Mutating a minibinder against a stress-response A/B barrel protein

A proline, its ring closed back onto the backbone, sits in a short loop between two helices of the target, a stress-response A/B barrel domain-containing protein from Paenibacillus. The binder is a helical miniprotein of 91 residues. Every structure and every effect on binding described here is predicted by computation, and none is measured.

Target sequence: MVEHLVLFKLKETTTSDQRAEIVETLYTLASIEGIVEFSAGVNHSEEGKSNGFEVGMRIAFRDREALDAYLPSGQHQTTIGKIREHFADVIVLDYTH

Starting binder sequence: NDDADINPANIGNPAADRRLYRDIMRLLRYARRQARTGPNAARKMRLLARIRRLVDRIKRAADAGDRRAYRRLFRALRRLIRLLRRFGIIF

Computed backbone of the complex, before any changes:
Amino acid sequence: MVEHLVLFKLKETTTSDQRAEIVETLYTLASIEGIVEFSAGVNHSEEGKSNGFEVGMRIAFRDREALDAYLPSGQHQTTIGKIREHFADVIVLDYTH
Amino acid sequence: NDDADINPANIGNPAADRRLYRDIMRLLRYARRQARTGPNAARKMRLLARIRRLVDRIKRAADAGDRRAYRRLFRALRRLIRLLRRFGIIF
Repeated sequence: MVEHLVLFKLKETTTSDQRAEIVETLYTLASIEGIVEFSAGVNHSEEGKSNGFEVGMRIAFRDREALDAYLPSGQHQTTIGKIREHFADVIVLDYTH
Repeated sequence: NDDADINPANIGNPAADRRLYRDIMRLLRYARRQARTGPNAARKMRLLARIRRLVDRIKRAADAGDRRAYRRLFRALRRLIRLLRRFGIIF
């Protein structure tokens, strides 16, 4: 199973309402074929180690081929296209278990 | 089910192939717009040119009915698409 973890840093102009809408829009990815588990949410860590990243997303894919089909998919492109104007930075971490 | 699109025995399914072609061409259009004005433009444009040439080879293999070349070229294409993440284009 392949874990696809994505952290989003948002532009300073992004409101808390827009941040909530971003999370909801990310949840529409959950219907994409090959996804076993999906979650996303607003960062509430108090440890001082977040470096300004405000939103997290976790996608568990069945295998590497499912991740590879997801990346160029039209559903993925459409969903990210609705919200990427708010992105200041993105970190991605993939691992297999 | 879309598991069939990933299975090697199902590579070359007409509907799945058309969907993937459309998605790749859409991605290339977006990526070219991003690459023209940002950092690393030359490296991004070189990668995109490699991807486009590979797409053209895949189409020629499909038109010729060369199923083995088609499958090999698609696997190579998927590897190049993953490299687009290095430039912040997809994630």

That proline is target P72. Mutations are always in the binder, and each design is built from and compared with the parent sequence, the best one so far.

1. What does F91H do at the binder's C-terminus? It is expected to reduce affinity sharply. F91 lies in a hydrophobic pocket formed by target F8, I80, F87 and V90, while its backbone hydrogen-bonds to target H76. With histidine, no reliable binding mode emerges, perhaps because the smaller, more polar ring suits those walls poorly.

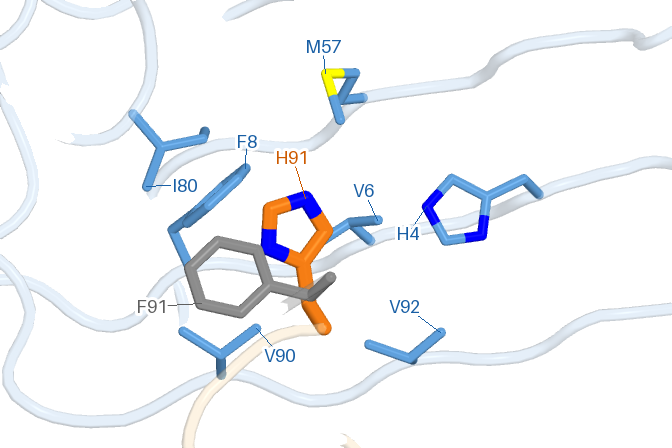
F91H on the parent's pose near target F8, I80 and V90, with the old side chain gray, the new one orange and target residues blue. These views use one predicted model apiece and draw its polar contacts as dashes; a bond that most other predictions lack is treated as absent in the text.

2. How do D3L, I24L and L27H fare together? A large drop in affinity is expected. In the binder's second helix, L27 rests against target P72 and Q77 and I24 grazes P72, while D3, in the first helix, makes no lasting contact. The variant cannot be placed with confidence. Polar histidine beside the proline is a plausible but unisolated cause.

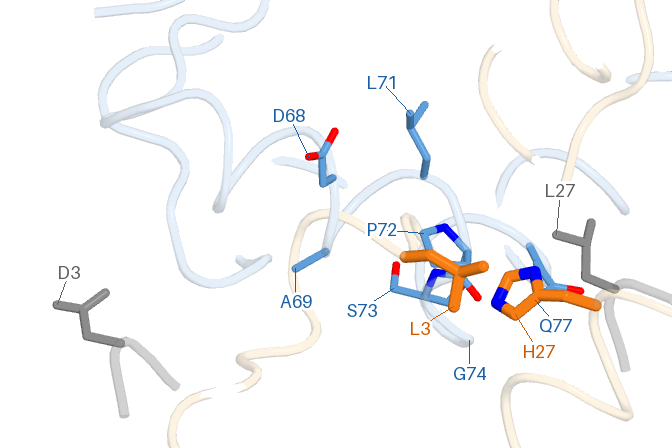
L27H and D3L on the parent's pose, with target P72, S73 and Q77.

3. What follows from D17N, D23R and F91Y? The trio is expected to reduce affinity greatly. Binder D17 lies outside the interface, but D23 touches target S73 and hydrogen-bonds with G74 and Q77. A long, positive arginine could upset that network, and the pocket residue changes too. The resulting complex is too uncertain to separate these effects.

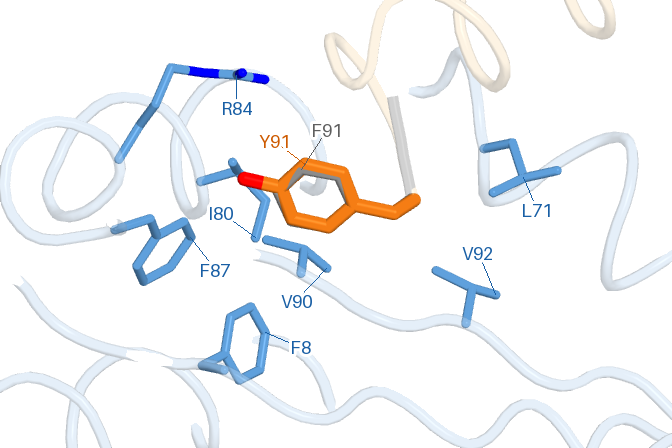
F91Y with target F8, I80, F87 and V90.

4. What about I6Q, L27K and F91L? Expected affinity falls steeply. Binder I6 has no regular partner on the target, but the other mutations put a charge beside target P72 and remove the aromatic ring from the pocket. Either might explain why the model finds no convincing complex.

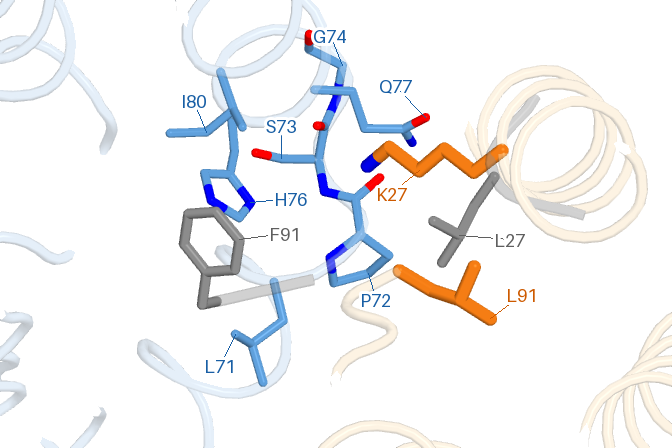
F91L and L27K on the parent's pose, with target P72, Q77 and I80.

5. How does F91Y behave alone? It is expected to reduce affinity by a wide margin. Tyrosine adds only a hydroxyl to the ring that lies against target F8, I80, F87 and V90, yet no dependable pose remains. In this sequence, the extra polar group may be hard to accommodate.

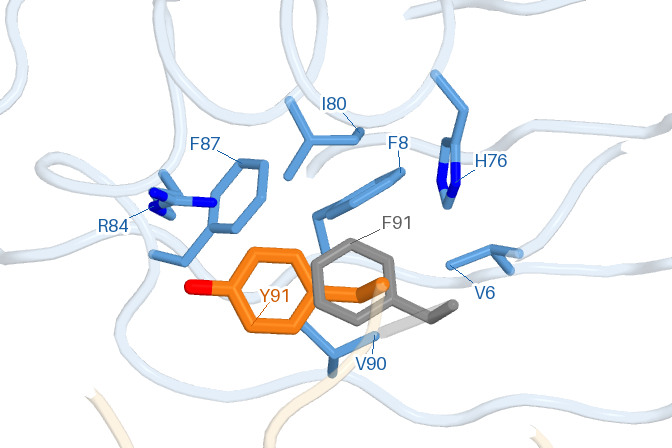
F91Y on the parent's pose, with target F8, I80 and F87.

6. What happens when I6L and R85E accompany F91Y? The combination is expected to enhance affinity and becomes the parent sequence. Y91 keeps all four pocket contacts, and its backbone now hydrogen-bonds to target H4 instead of H76. In the binder's fourth helix, R85 had a salt bridge to target D94; E85 instead leans on target L71, despite the like charge of D94 nearby. Binder L6 stays clear of the target, while L20 gains contact with target P72 and R82 with target R64. The effect of tyrosine evidently depends on its context, though no single mutation can take the credit.

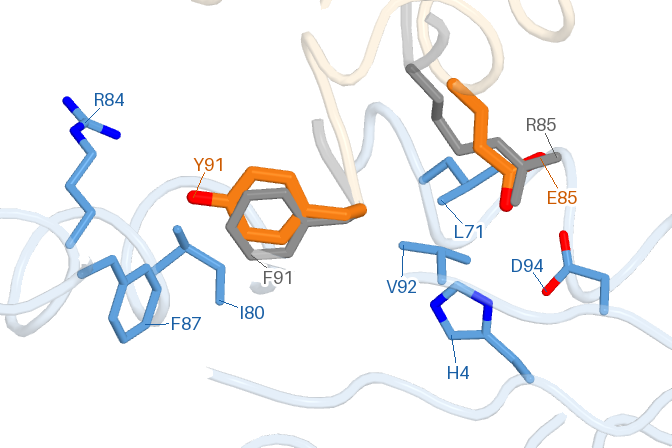
F91Y and R85E with target H4, L71, F87 and D94.

7. What comes of D23R, Q34R and I51V? Together they are expected to reduce affinity heavily, and the binder's position becomes uncertain. Of the three original residues, only D23 engages the target, at S73, G74 and Q77. That makes its charge reversal the likeliest cause, although the other two could affect the fold.

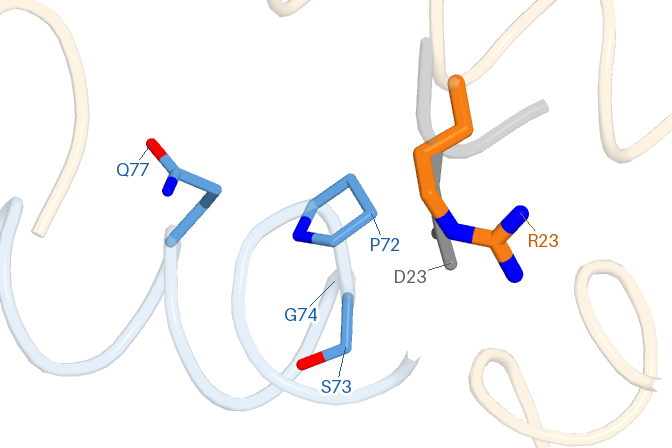
D23R with target S73, G74 and Q77.

8. How does E85A compare with the parent? Alanine is expected to reduce affinity. It removes the negative charge near target D94 but only brushes target L71, and the design falls behind even though binder L27 gains contact with target P72. Glutamate's longer side chain may be worth more against L71 than its charge costs.

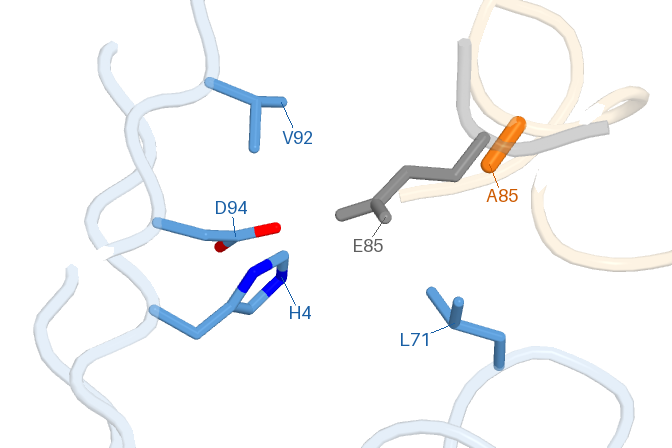
E85A with target L71, V92 and D94.

9. What does F74Y do in the fourth helix? This mutation is expected to enhance affinity and is carried forward. F74 has no consistent contact, whereas Y74 just reaches target E65 and A69. Binder R78 gains contact with target E65, and binder I24 and L27 settle against target P72 as L20 leaves it. The hydroxyl may suit this polar rim and help seat the neighboring residues.

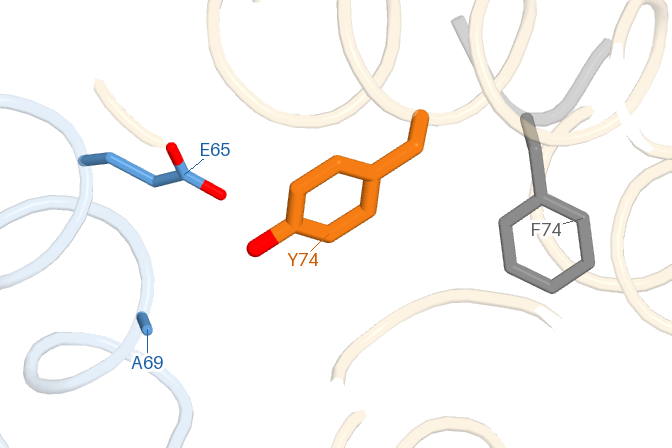
F74Y with target E65 and A69.

10. What is the effect of V55L in the third helix? Affinity is expected to stay about the same, so the parent sequence is kept. Neither side chain holds a contact with the target, and the binder appears to tolerate the extra carbon.

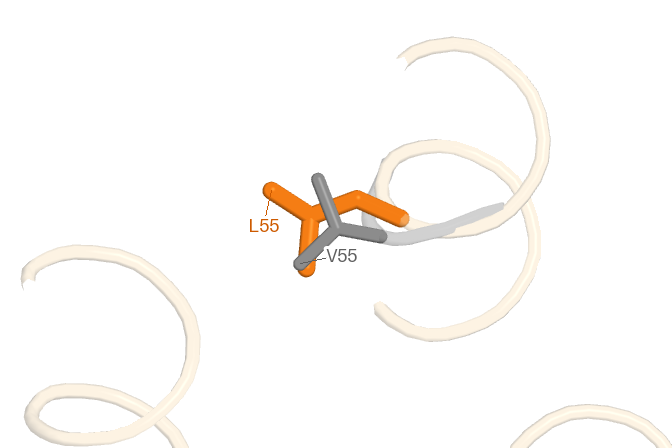
V55L, with no target residue close enough to draw.

11. And Y74D? Here the expectation is a large reduction in affinity. The light contacts with target E65 and A69 give way to an unresolved binding mode. Aspartate removes the ring that phenylalanine and tyrosine share and brings a negative charge toward E65, and either change could be costly.

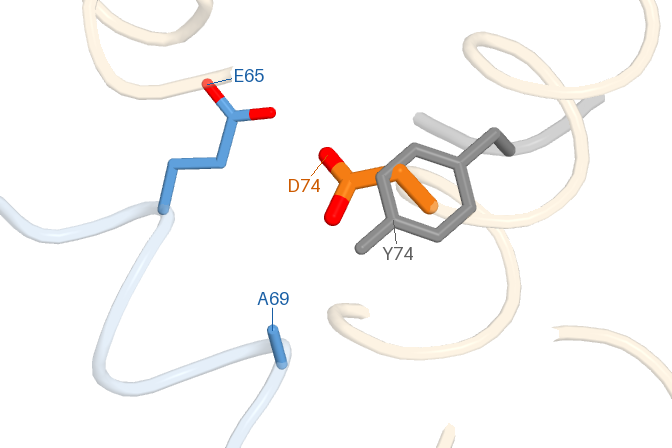
Y74D on the parent's pose, with target E65 and A69.

12. How do I81V, E85R and Y91F work together? They are expected to reduce affinity severely, leaving no trustworthy pose. Two restore starting residues, beside target L71 and in the pocket. The third shortens binder I81, which lies against target L71 and P72. Lost hydrophobic contact may matter, as may the reversions.

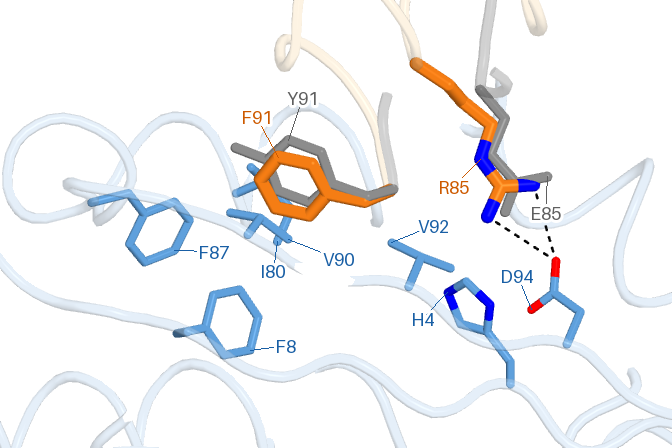
Y91F and E85R with target H4, F8, F87 and D94.

13. What do L27H, R78H and E85D bring? Expected affinity is far lower, and the complex is poorly defined. Binder R78 forms a salt bridge with target D68, which a shorter, mostly neutral histidine is unlikely to preserve. The other mutations put a polar ring beside target P72 and shorten the reach toward target L71, so all three are suspects.

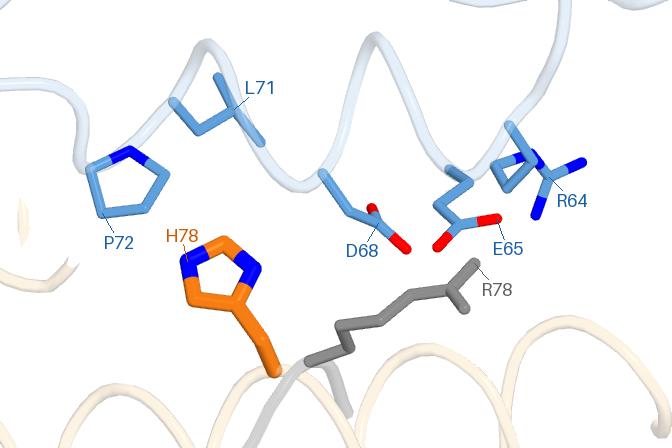
R78H with target E65 and D68.

14. What does Y91W do? Tryptophan is expected to reduce affinity greatly. It still touches target F8, I80, F87 and V90, but the binder shifts, and the backbone hydrogen bond moves from target H4 back to H76. The double ring may be too bulky to fit without displacing the rest of the interface.

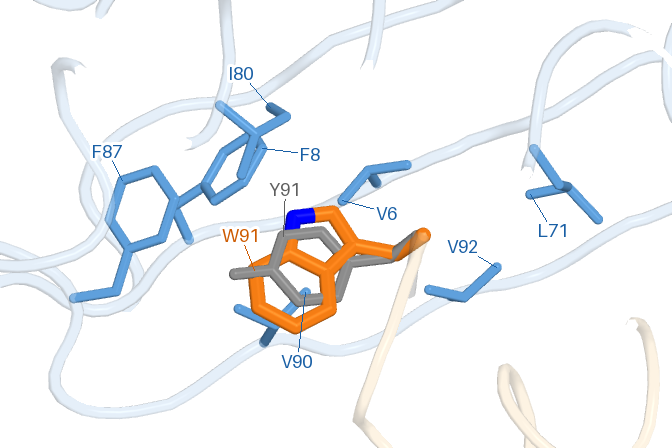
Y91W with target F8, I80, F87 and V90.

15. Where do D23Y, R82H and Y91R lead? A steep loss of affinity is expected, with no credible arrangement of the two chains. The mutations replace the aspartate that bonds to target G74, remove the arginine paired with target D68, and offer a charge to the hydrophobic pocket. Their separate costs are unknown.

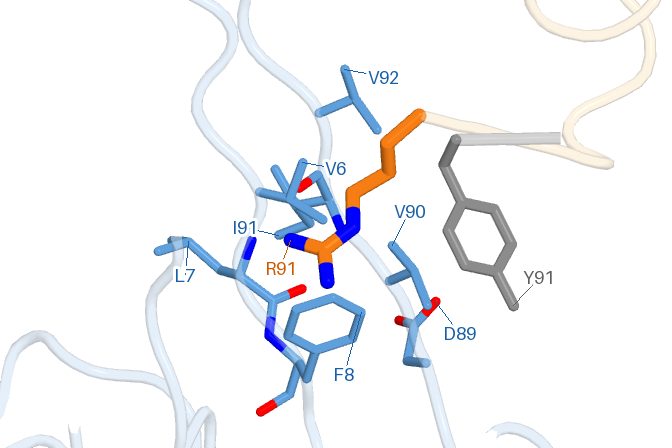
Y91R on the parent's pose, with target F8, V90 and V92.

16. How about N7H, I24H and Y30A? This set is expected to reduce affinity drastically. Binder N7 sits in a loop outside the interface, but I24 covers target P72 and Y30 lies along target R84. Making one contact polar and trimming the other to a methyl could explain why the model cannot settle on a pose.

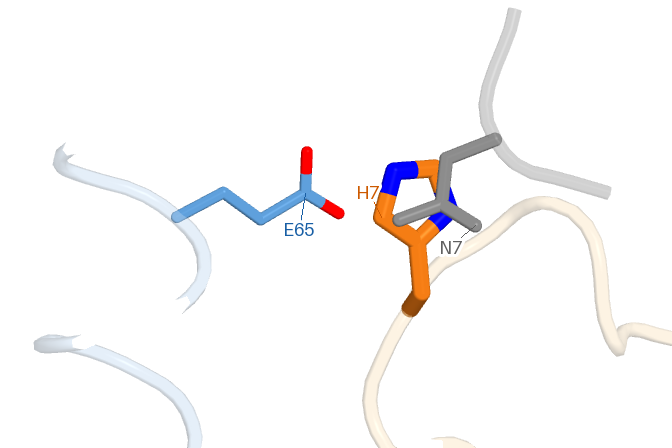
N7H on the parent's pose, with target E65.

17. What does L27F change? Affinity is expected to drop a long way. Leucine fits against target P72 and Q77, whereas phenylalanine yields no reliable complex. Since both are hydrophobic, size and shape probably matter here as well as polarity.

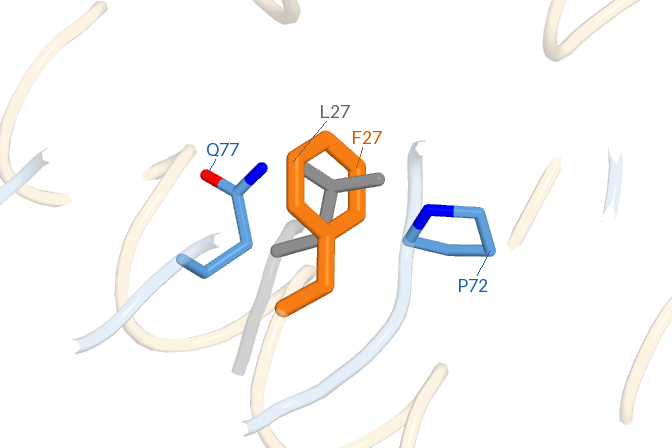
L27F with target P72 and Q77.

18. How does I81F fare? It is expected to reduce affinity substantially. F81 still meets target L71 and P72, but the binder moves. Binder D23 loses its contacts with target S73, G74 and Q77, and new hydrogen bonds from D23 to target T78 and from the Y91 backbone to target Y70 do not compensate. The larger ring probably pushes the binder out of register.

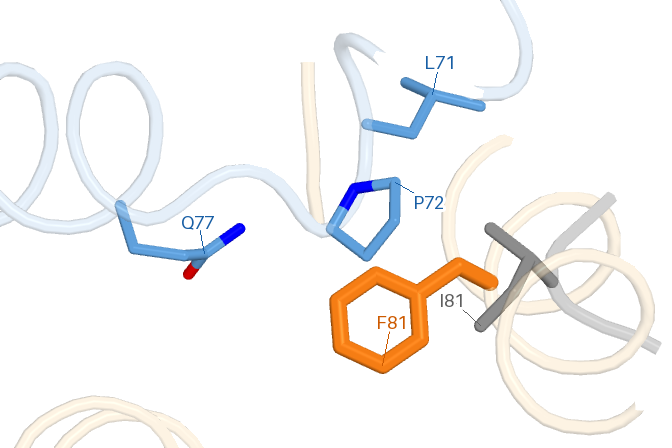
I81F with target L71, P72 and Q77.

19. What does I58M do in the third helix? Methionine is expected to enhance affinity and is retained. Neither residue keeps a contact with the target, so the interface offers no explanation. A change in the binder's internal packing is one possibility.

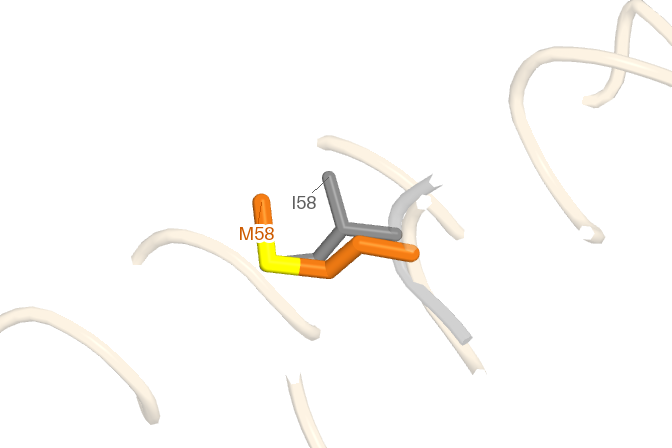
I58M, with no target residue close enough to draw.

Design 19 is the best overall. It carries I6L, I58M, F74Y, R85E and F91Y, has a confidently modelled interface, and is expected to bind much more strongly than the starting binder.

Final binder sequence: NDDADLNPANIGNPAADRRLYRDIMRLLRYARRQARTGPNAARKMRLLARIRRLVDRMKRAADAGDRRAYRRLYRALRRLIRLLERFGIIY

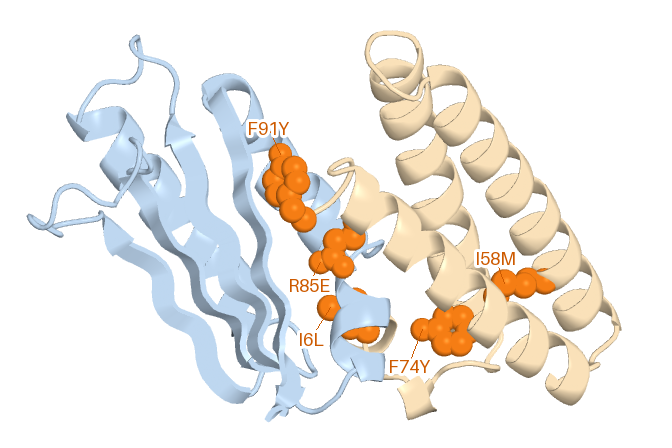
The final complex, with the target pale blue, the binder pale orange and the side chains that differ from the start as orange spheres.

For this target, the predictions favor a single aromatic ring at binder position 91, in the pocket of target F8, I80, F87 and V90. Tyrosine serves in the company of L6 and E85, but not as a lone change to the starting binder. Around target L71 and P72, they favor medium-sized aliphatic side chains at binder I24, L27 and I81, with I90 also against L71. Glutamate is preferred to alanine at binder position 85.

The favored polar contacts join binder D23 and R26 to the target stretch from S73 to T78, binder R78 to target E65 and D68, and binder R82 to D68. Binder Y30 lies along target R84, and Y74 sits at the rim. Support for D23, I24, Y30, R78 and R82 comes from contacts and combined mutations, and for R26 and I90 from contacts alone.

The predictions argue against histidine or tryptophan at binder position 91, phenylalanine at 27 or 81, and aspartate at 74. They also suggest that keeping a contact is not enough if a bulkier side chain shifts the whole binder.